An arginine projecting from a helix of the target, an ArnR1-like winged helix-turn-helix domain-containing protein from Candidatus Lokiarchaeota, met acidic and aromatic side chains from both halves of the starting antibody Fv. All structures and effects described here were predicted by a structural model and have not been verified experimentally.

Target: MGNKFYTLMKKRGFSETLTVLNSFDNKEAVQARFFEKFEASDSYYNAYLRVKKSLLDTGLIKFKLNDANEKVIYLTEKGLKVLKKINEIEKLID

Starting Fv: VH: EVQLVESGGGLVQPGGSLRLSCAASGFTSDDYSDHWVRQAPGKGLEWVARIFTEAGYTRYADSVKGRFTISADTSKNTAYLQMNSLRAEDTAVYYCSRIEYYDDSEIYVWGQGTLVTVSS VL: DIQMTQSPSSLSASVGDRVTITCRASQDIKNYLAWYQQKPGKAPKLLIYSASTLQSGVPSRFSGSRSGTDFTLTISSLQPEDFATYYCQQDYLGTITFGQGTKVEIK

Predicted starting complex, target first:
């Protein structure tokens, strides 16, 4: 488990995906809206694809369908807790 | 067996249009991008365009922006390159290629290429 | 745009020689670099991805390494089938860039 976290933190898309999802009002976005904001942060979609499976397997993000049957990505409560701890560690080291 | 097969190449006059196809078979992942790479006679490899098919996101090389459009039809497992306003410098073998992304690995696949000749 | 500067453009070598080819990225691309071999009339063949991961079925005489933005392909003992043109490719952010290529010729 410790080696998985270290490996993920080295990948650009890991914290960036959590951060971008956290920036939406309900910590969720239709996939097209997520991609637009992810690109605006200079973290192109391939950076997300390189971490997608790990984020899903660890339960930090999940998918659901909205009323229009569109795929929605959302930050879980666990994902939010992990992001907050990453930010706390970064403040201590900076 | 995973495969990519290009088609649609041929001879076309300057200013003309051509549509290339890249038929995919044997793939099971949604986490991939398809792209076109061209190689002019005696020259190196030049990336042309890419699509992340699930998201519909596209990117283009500066040399083809506004003239070429990459697209995909997932029901046919096929990517396309619509080439408009063709110029002599677009003469090349056009390869399609796919990169599938996994957290611990990446899978690269190439087609065998299709020749496009732009000549009067 | 991320530029890949590949050197040398060509080299001559004998069977059994150790050959090194380098690519330099214009900015940090982490380990998102691939090496290809191409023979005339054929599609490129992947040798190495993620800077140093050997593709399945590729002989162990091929290896890749990274130091900062400098990437190296090494052939430890050149074989007759290794005379070809080699390309590096980056796939870090959105766009894809190839080096100019290195033609490896028989001496």
């Amino acid at each position: 488990m410790g080696n998985k976290f270290y490996t993920l933190m080295k990948k650009r898309g890991f914290s960036e995906t959590l951060t971008v999802l956290n920036s939406f009002d309900n910590k969720e976005a239709v996939q097209a809206r997520f991609f637009e904001k992810f690109e605006a942060s200079d973290s192109y979609y391939n950076a997300y694809l390189r971490v997608k499976k790990s984020l899903l397997d660890t339960g930090l993000i999940k998918f659901k369908l909205n009323d229009a049957n569109e795929k929605v990505i959302y930050l879980t409560e666990k994902g939010l807790k992990v992001l907050k701890k990453i930010n706390e560690i970064e403040k201590l080291i900076d | 067996e995973v495969q990519l097969v290009e088609s649609g190449g041929g001879l076309v006059q300057p200013g003309g249009s051509l549509r290339l196809s890249c038929a995919a078979s044997g793939f099971t992942s949604d986490d991939y991008s398809d792209h076109w790479v061209r190689q002019a006679p005696g020259k190196g490899l030049e990336w042309v365009a890419r699509i992340f098919t699930e998201a519909g996101y596209t990117r283009y090389a500066d040399s083809v922006k506004g003239r070429f459009t990459i697209s995909a039809d997932t029901s046919k497992n096929t990517a396309y390159l619509q080439m408009n306003s063709l110029r002599a410098e677009d003469t090349a073998v056009y390869y399609c290629s796919r990169i599938e992304y996994y957290d611990d690995s990446e899978i690269y696949v190439w087609g065998q290429g299709t020749l496009v000749t732009v000549s009067s | 745009d991320i530029q890949m500067t590949q050197s040398p453009s060509s080299l001559s070598a004998s069977v059994g020689d150790r050959v090194t080819i380098t690519c330099r990225a214009s900015q940090d691309i982490k380990n998102y670099l691939a090496w290809y071999q191409q023979k005339p009339g054929k599609a490129p063949k992947l040798l190495i991805y993620s800077a140093s991961t050997l593709q399945s079925g590729v002989p162990s005489r091929f290896s890749g390494s990274r130091s900062g933005t400098d990437f190296t392909l090494t052939i430890s003992s050149l074989q007759p089938e290794d005379f070809a043109t080699y390309y590096c490719q980056q796939d870090y952010l959105g766009t894809i860039t190839f080096g100019q290529g290195t033609k490896v010729e028989i001496k």

Numbering is sequential along each chain. Antibody residues are marked heavy or light, and all others belong to the target. The arginine, Arg50, formed salt bridges with heavy Glu106 and light Asp91. Nearby, heavy Phe52 and heavy Tyr101 lay against Asn46 and Leu49. Each design derived from the best so far, termed the parent.

## Design 1

Heavy Asp31→Ile/heavy Arg59→Ile was predicted to weaken binding. Heavy Ile31 still touched Leu49 and Lys52 and reached Lys53, but could not keep the salt bridge to Lys52. Heavy Ile59 gave up the bridge to Glu39 and contact with Tyr44. Added nonpolar contact apparently did not repay the lost charge pairing.

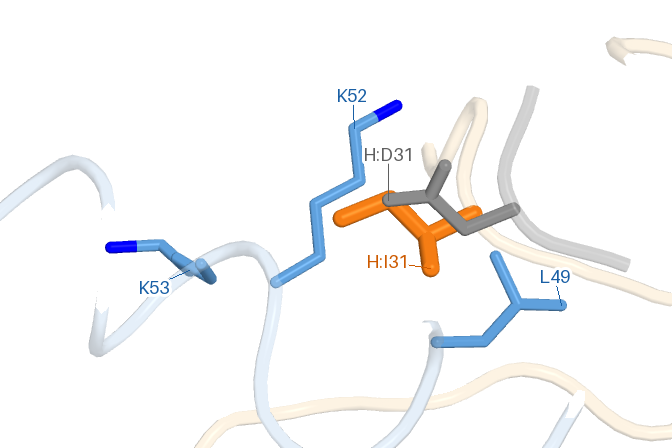
Heavy Asp31→Ile (old side chain gray, new orange) beside target Leu49, Lys52 and Lys53 (blue). Only one of the repeated predictions is pictured each time, with dashes for its possible hydrogen bonds; the description keeps to bonds found in a majority of the models.

## Design 2

Heavy Tyr57→Trp/heavy Arg59→Ile was predicted to be neutral, and the parent was retained. The larger ring kept Phe35 and Glu39 and extended to Tyr44, while the isoleucine again made no lasting contact. Either the tryptophan offset the lost Glu39 salt bridge, or that bridge contributed little.

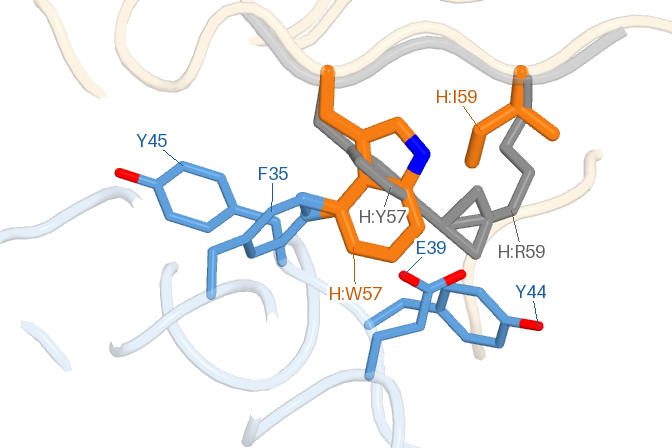
Heavy Tyr57→Trp/heavy Arg59→Ile with target Phe35, Glu39, Tyr44 and Tyr45.

## Design 3

Predicted affinity fell sharply with heavy Asp31→Trp/heavy Tyr101→Asp. The antibody could not be placed reliably, leaving its new contacts unknown. The mutations removed an acidic partner of Lys52 and the ring covering Asn46, Leu49 and Arg50, and either loss may have mattered.

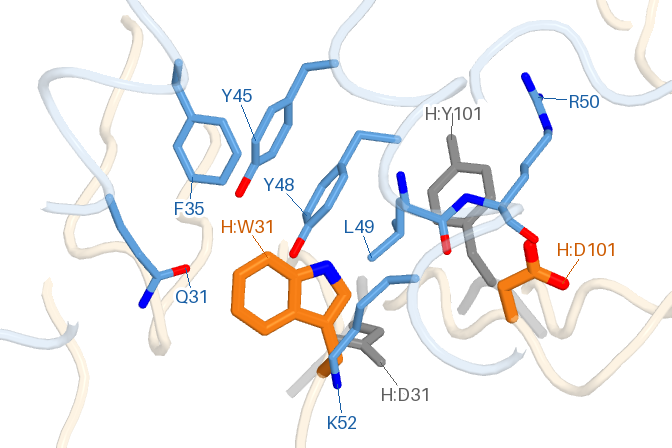
Heavy Asp31→Trp/heavy Tyr101→Asp with target residues including Leu49, Arg50 and Lys52.

## Design 4

Heavy Arg59→Gln/heavy Tyr101→Phe was expected to give a much weaker binder. Glutamine replaced the Glu39 salt bridge with hydrogen bonds to Glu39 and Tyr45. Phenylalanine kept the tyrosine's neighbours, but the antibody shifted and heavy Asp103 no longer rested against Lys53 and Ser54. The missing hydroxyl may have contributed, although it was not tested alone.

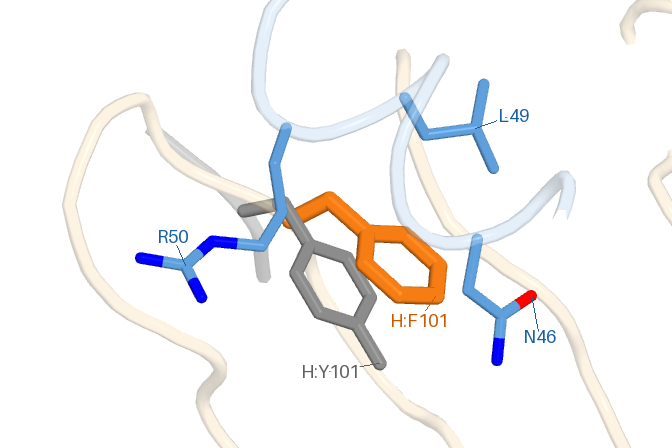
Heavy Tyr101→Phe with target Asn46, Leu49 and Arg50.

## Design 5

With heavy Ser33→Thr/light Leu93→Thr, predicted affinity rose, and this design became the parent. Light Thr93 kept Tyr44, released Arg12 and formed a backbone hydrogen bond to Asn46, as light Tyr92 lost its own. Heavy position 33 had no persistent contact before or after. A smaller, polar residue may have fitted better beside Asn46, but neither mutation could be credited separately.

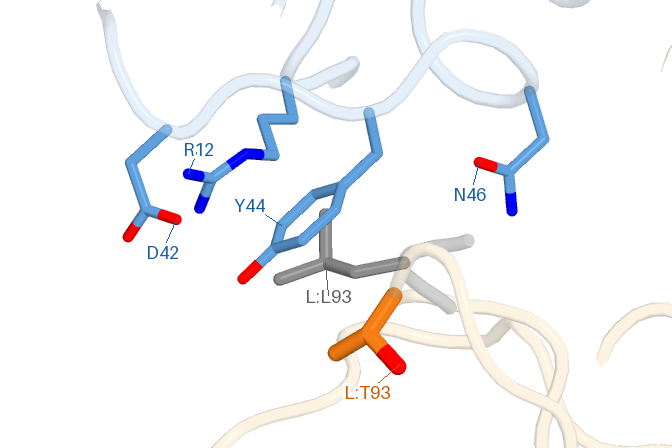
Light Leu93→Thr with target Arg12, Asp42, Tyr44 and Asn46.

## Design 6

Heavy Ser105→Gly/light Ile96→Val was predicted to be deleterious. Neither position engaged the target steadily in either form, so the contacts offered no explanation. Glycine's flexibility or valine's smaller volume might have loosened the binding loops.

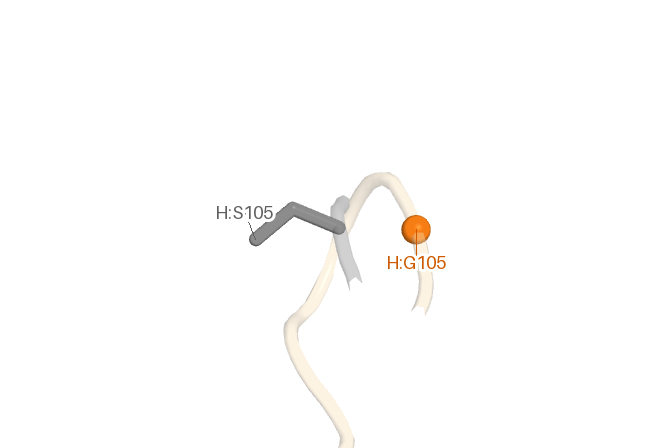
Heavy Ser105→Gly, with no target residue near enough to show.

## Design 7

Heavy Phe52→Glu/heavy Glu54→Asp greatly decreased predicted affinity. The phenyl ring had spanned Tyr45, Asn46 and Leu49; glutamate retained only Leu49 and paired with Lys52 as the antibody moved. Heavy Asp54 preserved the bridges to Lys52 and Lys71, suggesting that the missing ring was the larger cost.

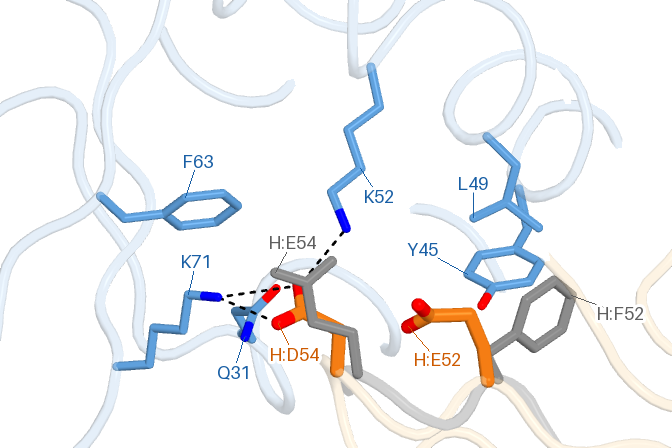
Heavy Phe52→Glu/heavy Glu54→Asp near target Tyr45, Leu49, Lys52 and Lys71, with the parent superposed on the new pose.

## Design 8

Heavy Asp31→Gly/light Asp91→Ala was predicted to weaken binding. Glycine only grazed Leu49 and lost the Lys52 salt bridge. Alanine kept the backbone hydrogen bonds to Asn46 and Arg50, but neither the side-chain bond to Asn46 nor the bridge to Arg50. One or both carboxylates therefore seemed useful on this basic surface.

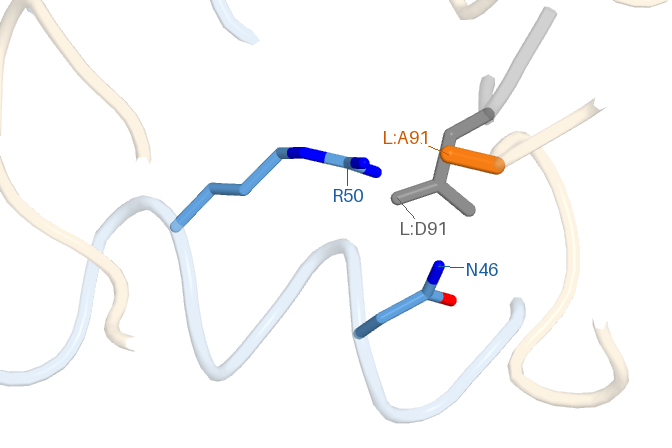
Light Asp91→Ala with target Asn46 and Arg50.

## Design 9

Heavy Thr53→Pro/light Lys30→Ser was predicted to strengthen binding, and both mutations were carried forward. Neither site contacted the target consistently, before or after, although heavy Asp103 gained packing against Ser54 and a hydrogen bond to its backbone. Proline may have stiffened the loop bearing heavy Phe52, or removing the lysine may have eased repulsion from the basic site.

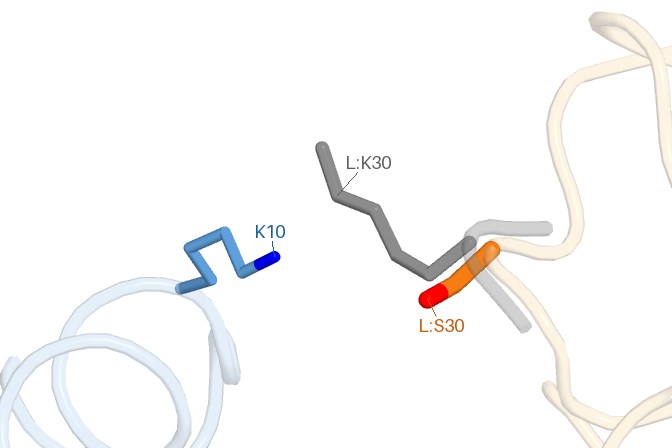
Light Lys30→Ser with target Lys10.

## Design 10

On the new parent, heavy Phe52→Glu/heavy Glu54→Asp lowered predicted affinity. Heavy Glu52 touched Leu49 but not Tyr45 or Asn46, while the shorter heavy Asp54 kept its lysine partners and lost Gln31. Preserved salt bridges again appeared insufficient without the aromatic packing.

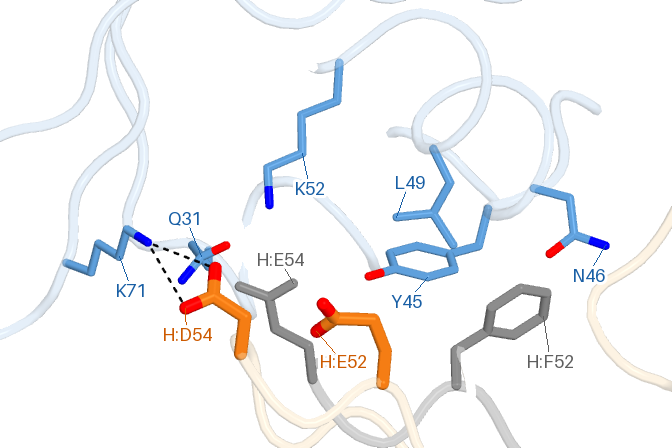
Heavy Phe52→Glu/heavy Glu54→Asp with target Gln31, Tyr45, Asn46, Leu49, Lys52 and Lys71.

## Design 11

Predicted affinity fell steeply for heavy Phe52→Glu/heavy Ile107→Val. In a shifted pose, glutamate lay against Phe35 and Leu49, having left Tyr45 and Asn46. Heavy position 107 made no stable contact with either side chain. Placing a charge on a largely nonpolar patch was the likelier cause.

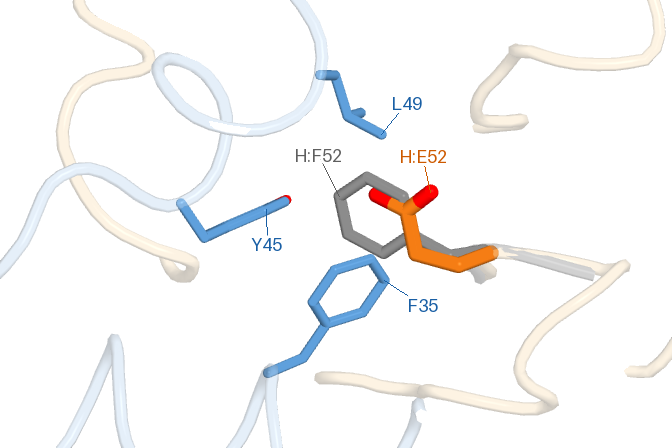
Heavy Phe52→Glu near target Phe35, Tyr45 and Leu49, with the parent superposed on the new pose.

## Design 12

Heavy Phe52→Glu/heavy Ser105→Gly was predicted to be strongly deleterious. Glutamate kept Tyr45 and Leu49 but lost Asn46, and heavy position 105 still had no steady partner. As in every design containing heavy Glu52, heavy Asp31 lost Leu49 and heavy Ala55 lost Tyr45, suggesting that the ring also helped seat its neighbours.

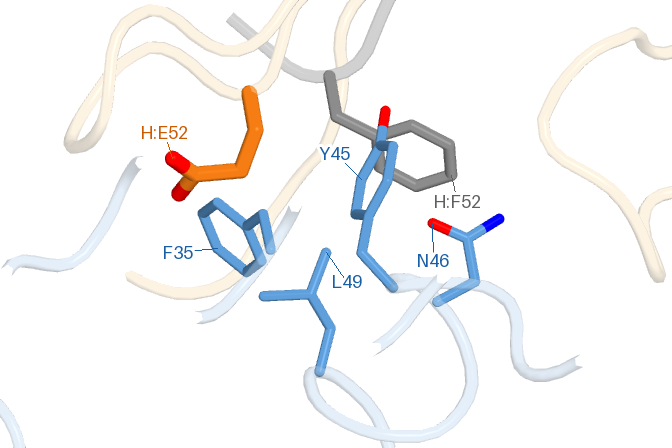
Heavy Phe52→Glu with target Phe35, Tyr45, Asn46 and Leu49.

## Design 13

Heavy Tyr32→Trp/heavy Phe52→Leu was expected to yield a far weaker binder. Tryptophan lost the tyrosine's marginal contact with Leu49. Leucine kept Tyr45 and Leu49 but exchanged Asn46 for Phe35, and heavy Asp103 lost its hydrogen bonds to Ser54. Hydrophobicity alone may not replace a flat ring, though the tryptophan could also have been responsible.

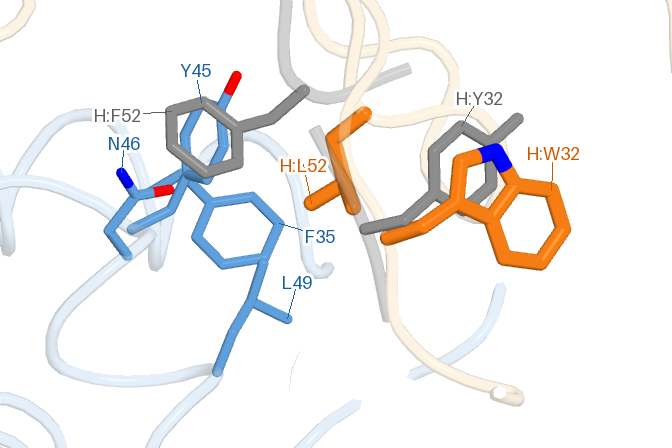
Heavy Tyr32→Trp/heavy Phe52→Leu with target Phe35, Tyr45, Asn46 and Leu49.

## Design 14

With heavy Tyr57→Phe/heavy Tyr101→Leu, predicted affinity decreased markedly. Heavy Phe57 stayed on Tyr45 but traded Glu39 for Phe35 and Glu36. Leucine touched the same residues as heavy Tyr101, yet Asn46 lost its contact with heavy Phe52 and its hydrogen bond to the light Asp91 backbone. One or both tyrosines may have kept this region aligned.

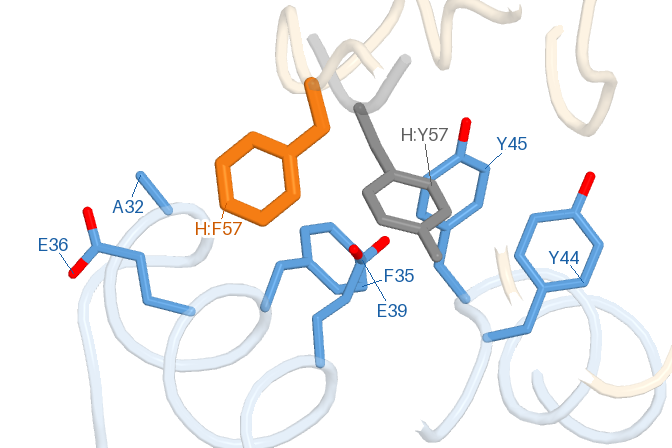
Heavy Tyr57→Phe with target residues including Phe35, Glu36, Glu39 and Tyr45.

## Design 15

Heavy Ser29→Ile/light Ile96→Val was predicted to weaken binding. Neither position had a persistent target partner before or after, so contacts did not account for the result. Design 6 shared the valine, hinting at an indirect structural role for light Ile96.

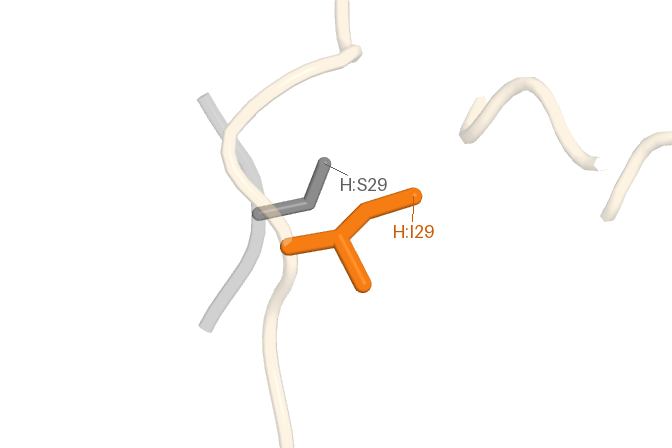
Heavy Ser29→Ile, with no target residue close enough to draw.

## Design 16

Heavy Phe52→Lys/light Asp91→Arg caused a large fall in predicted affinity, and no dependable binding geometry emerged. The mutations removed the ring on Tyr45, Asn46 and Leu49 and reversed the charge facing Arg50. Repulsion from Arg50 and Lys52 plausibly added to the lost packing.

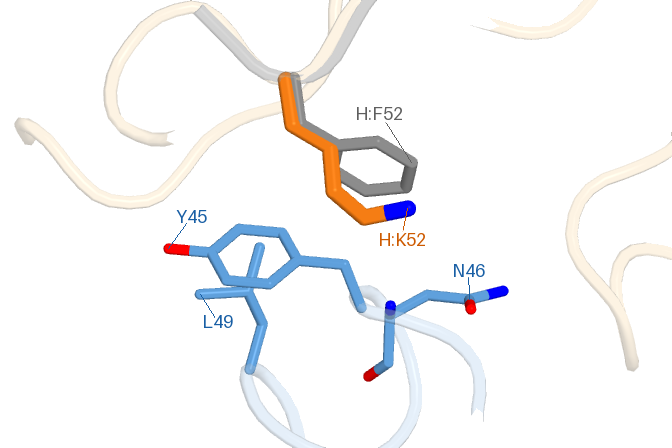
Heavy Phe52→Lys near target Tyr45, Asn46 and Leu49, with the variant superposed on the parent's pose.

## Resulting design and target preferences

Design 9 was the best overall, carrying heavy Ser33→Thr/heavy Thr53→Pro/light Lys30→Ser/light Leu93→Thr. It was expected to be a much stronger binder than the starting Fv, and its interface was modelled with moderate confidence.

Final Fv: VH: EVQLVESGGGLVQPGGSLRLSCAASGFTSDDYTDHWVRQAPGKGLEWVARIFPEAGYTRYADSVKGRFTISADTSKNTAYLQMNSLRAEDTAVYYCSRIEYYDDSEIYVWGQGTLVTVSS VL: DIQMTQSPSSLSASVGDRVTITCRASQDISNYLAWYQQKPGKAPKLLIYSASTLQSGVPSRFSGSRSGTDFTLTISSLQPEDFATYYCQQDYTGTITFGQGTKVEIK

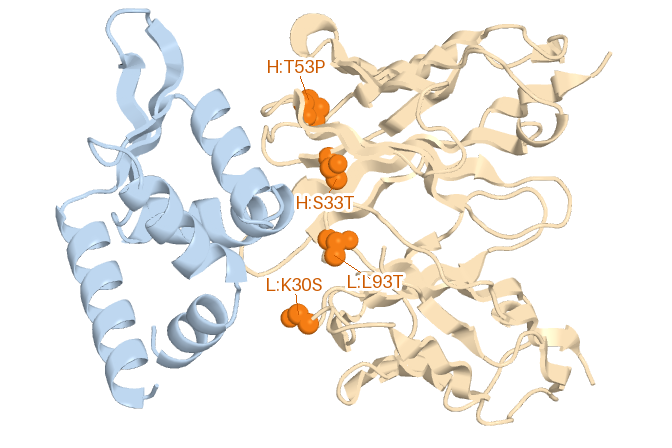
The final complex, with the target pale blue, the antibody pale orange and side chains differing from the start as orange spheres.

The predictions favored an aromatic centre, with heavy Phe52 on Tyr45, Asn46 and Leu49, and heavy Tyr101 on Asn46, Leu49 and Arg50. Around it they favored acids: heavy Asp31 and heavy Glu54 facing Lys52, the latter also Lys71, and light Asp91 facing Arg50. Heavy Glu106 at Arg50 and heavy Asp103 at Ser54 completed this arrangement but were never varied. Heavy position 57 tolerated tryptophan alongside loss of heavy Arg59.

Predicted gains came from modest changes around this centre, including threonine at light position 93 and proline at heavy position 53, although paired mutations left individual contributions uncertain. The predictions disfavored charge at heavy position 52, replacement of either central ring, and removal or reversal of the acids facing Lys52 and Arg50. They also favored keeping light Ile96, despite its lack of steady target contact.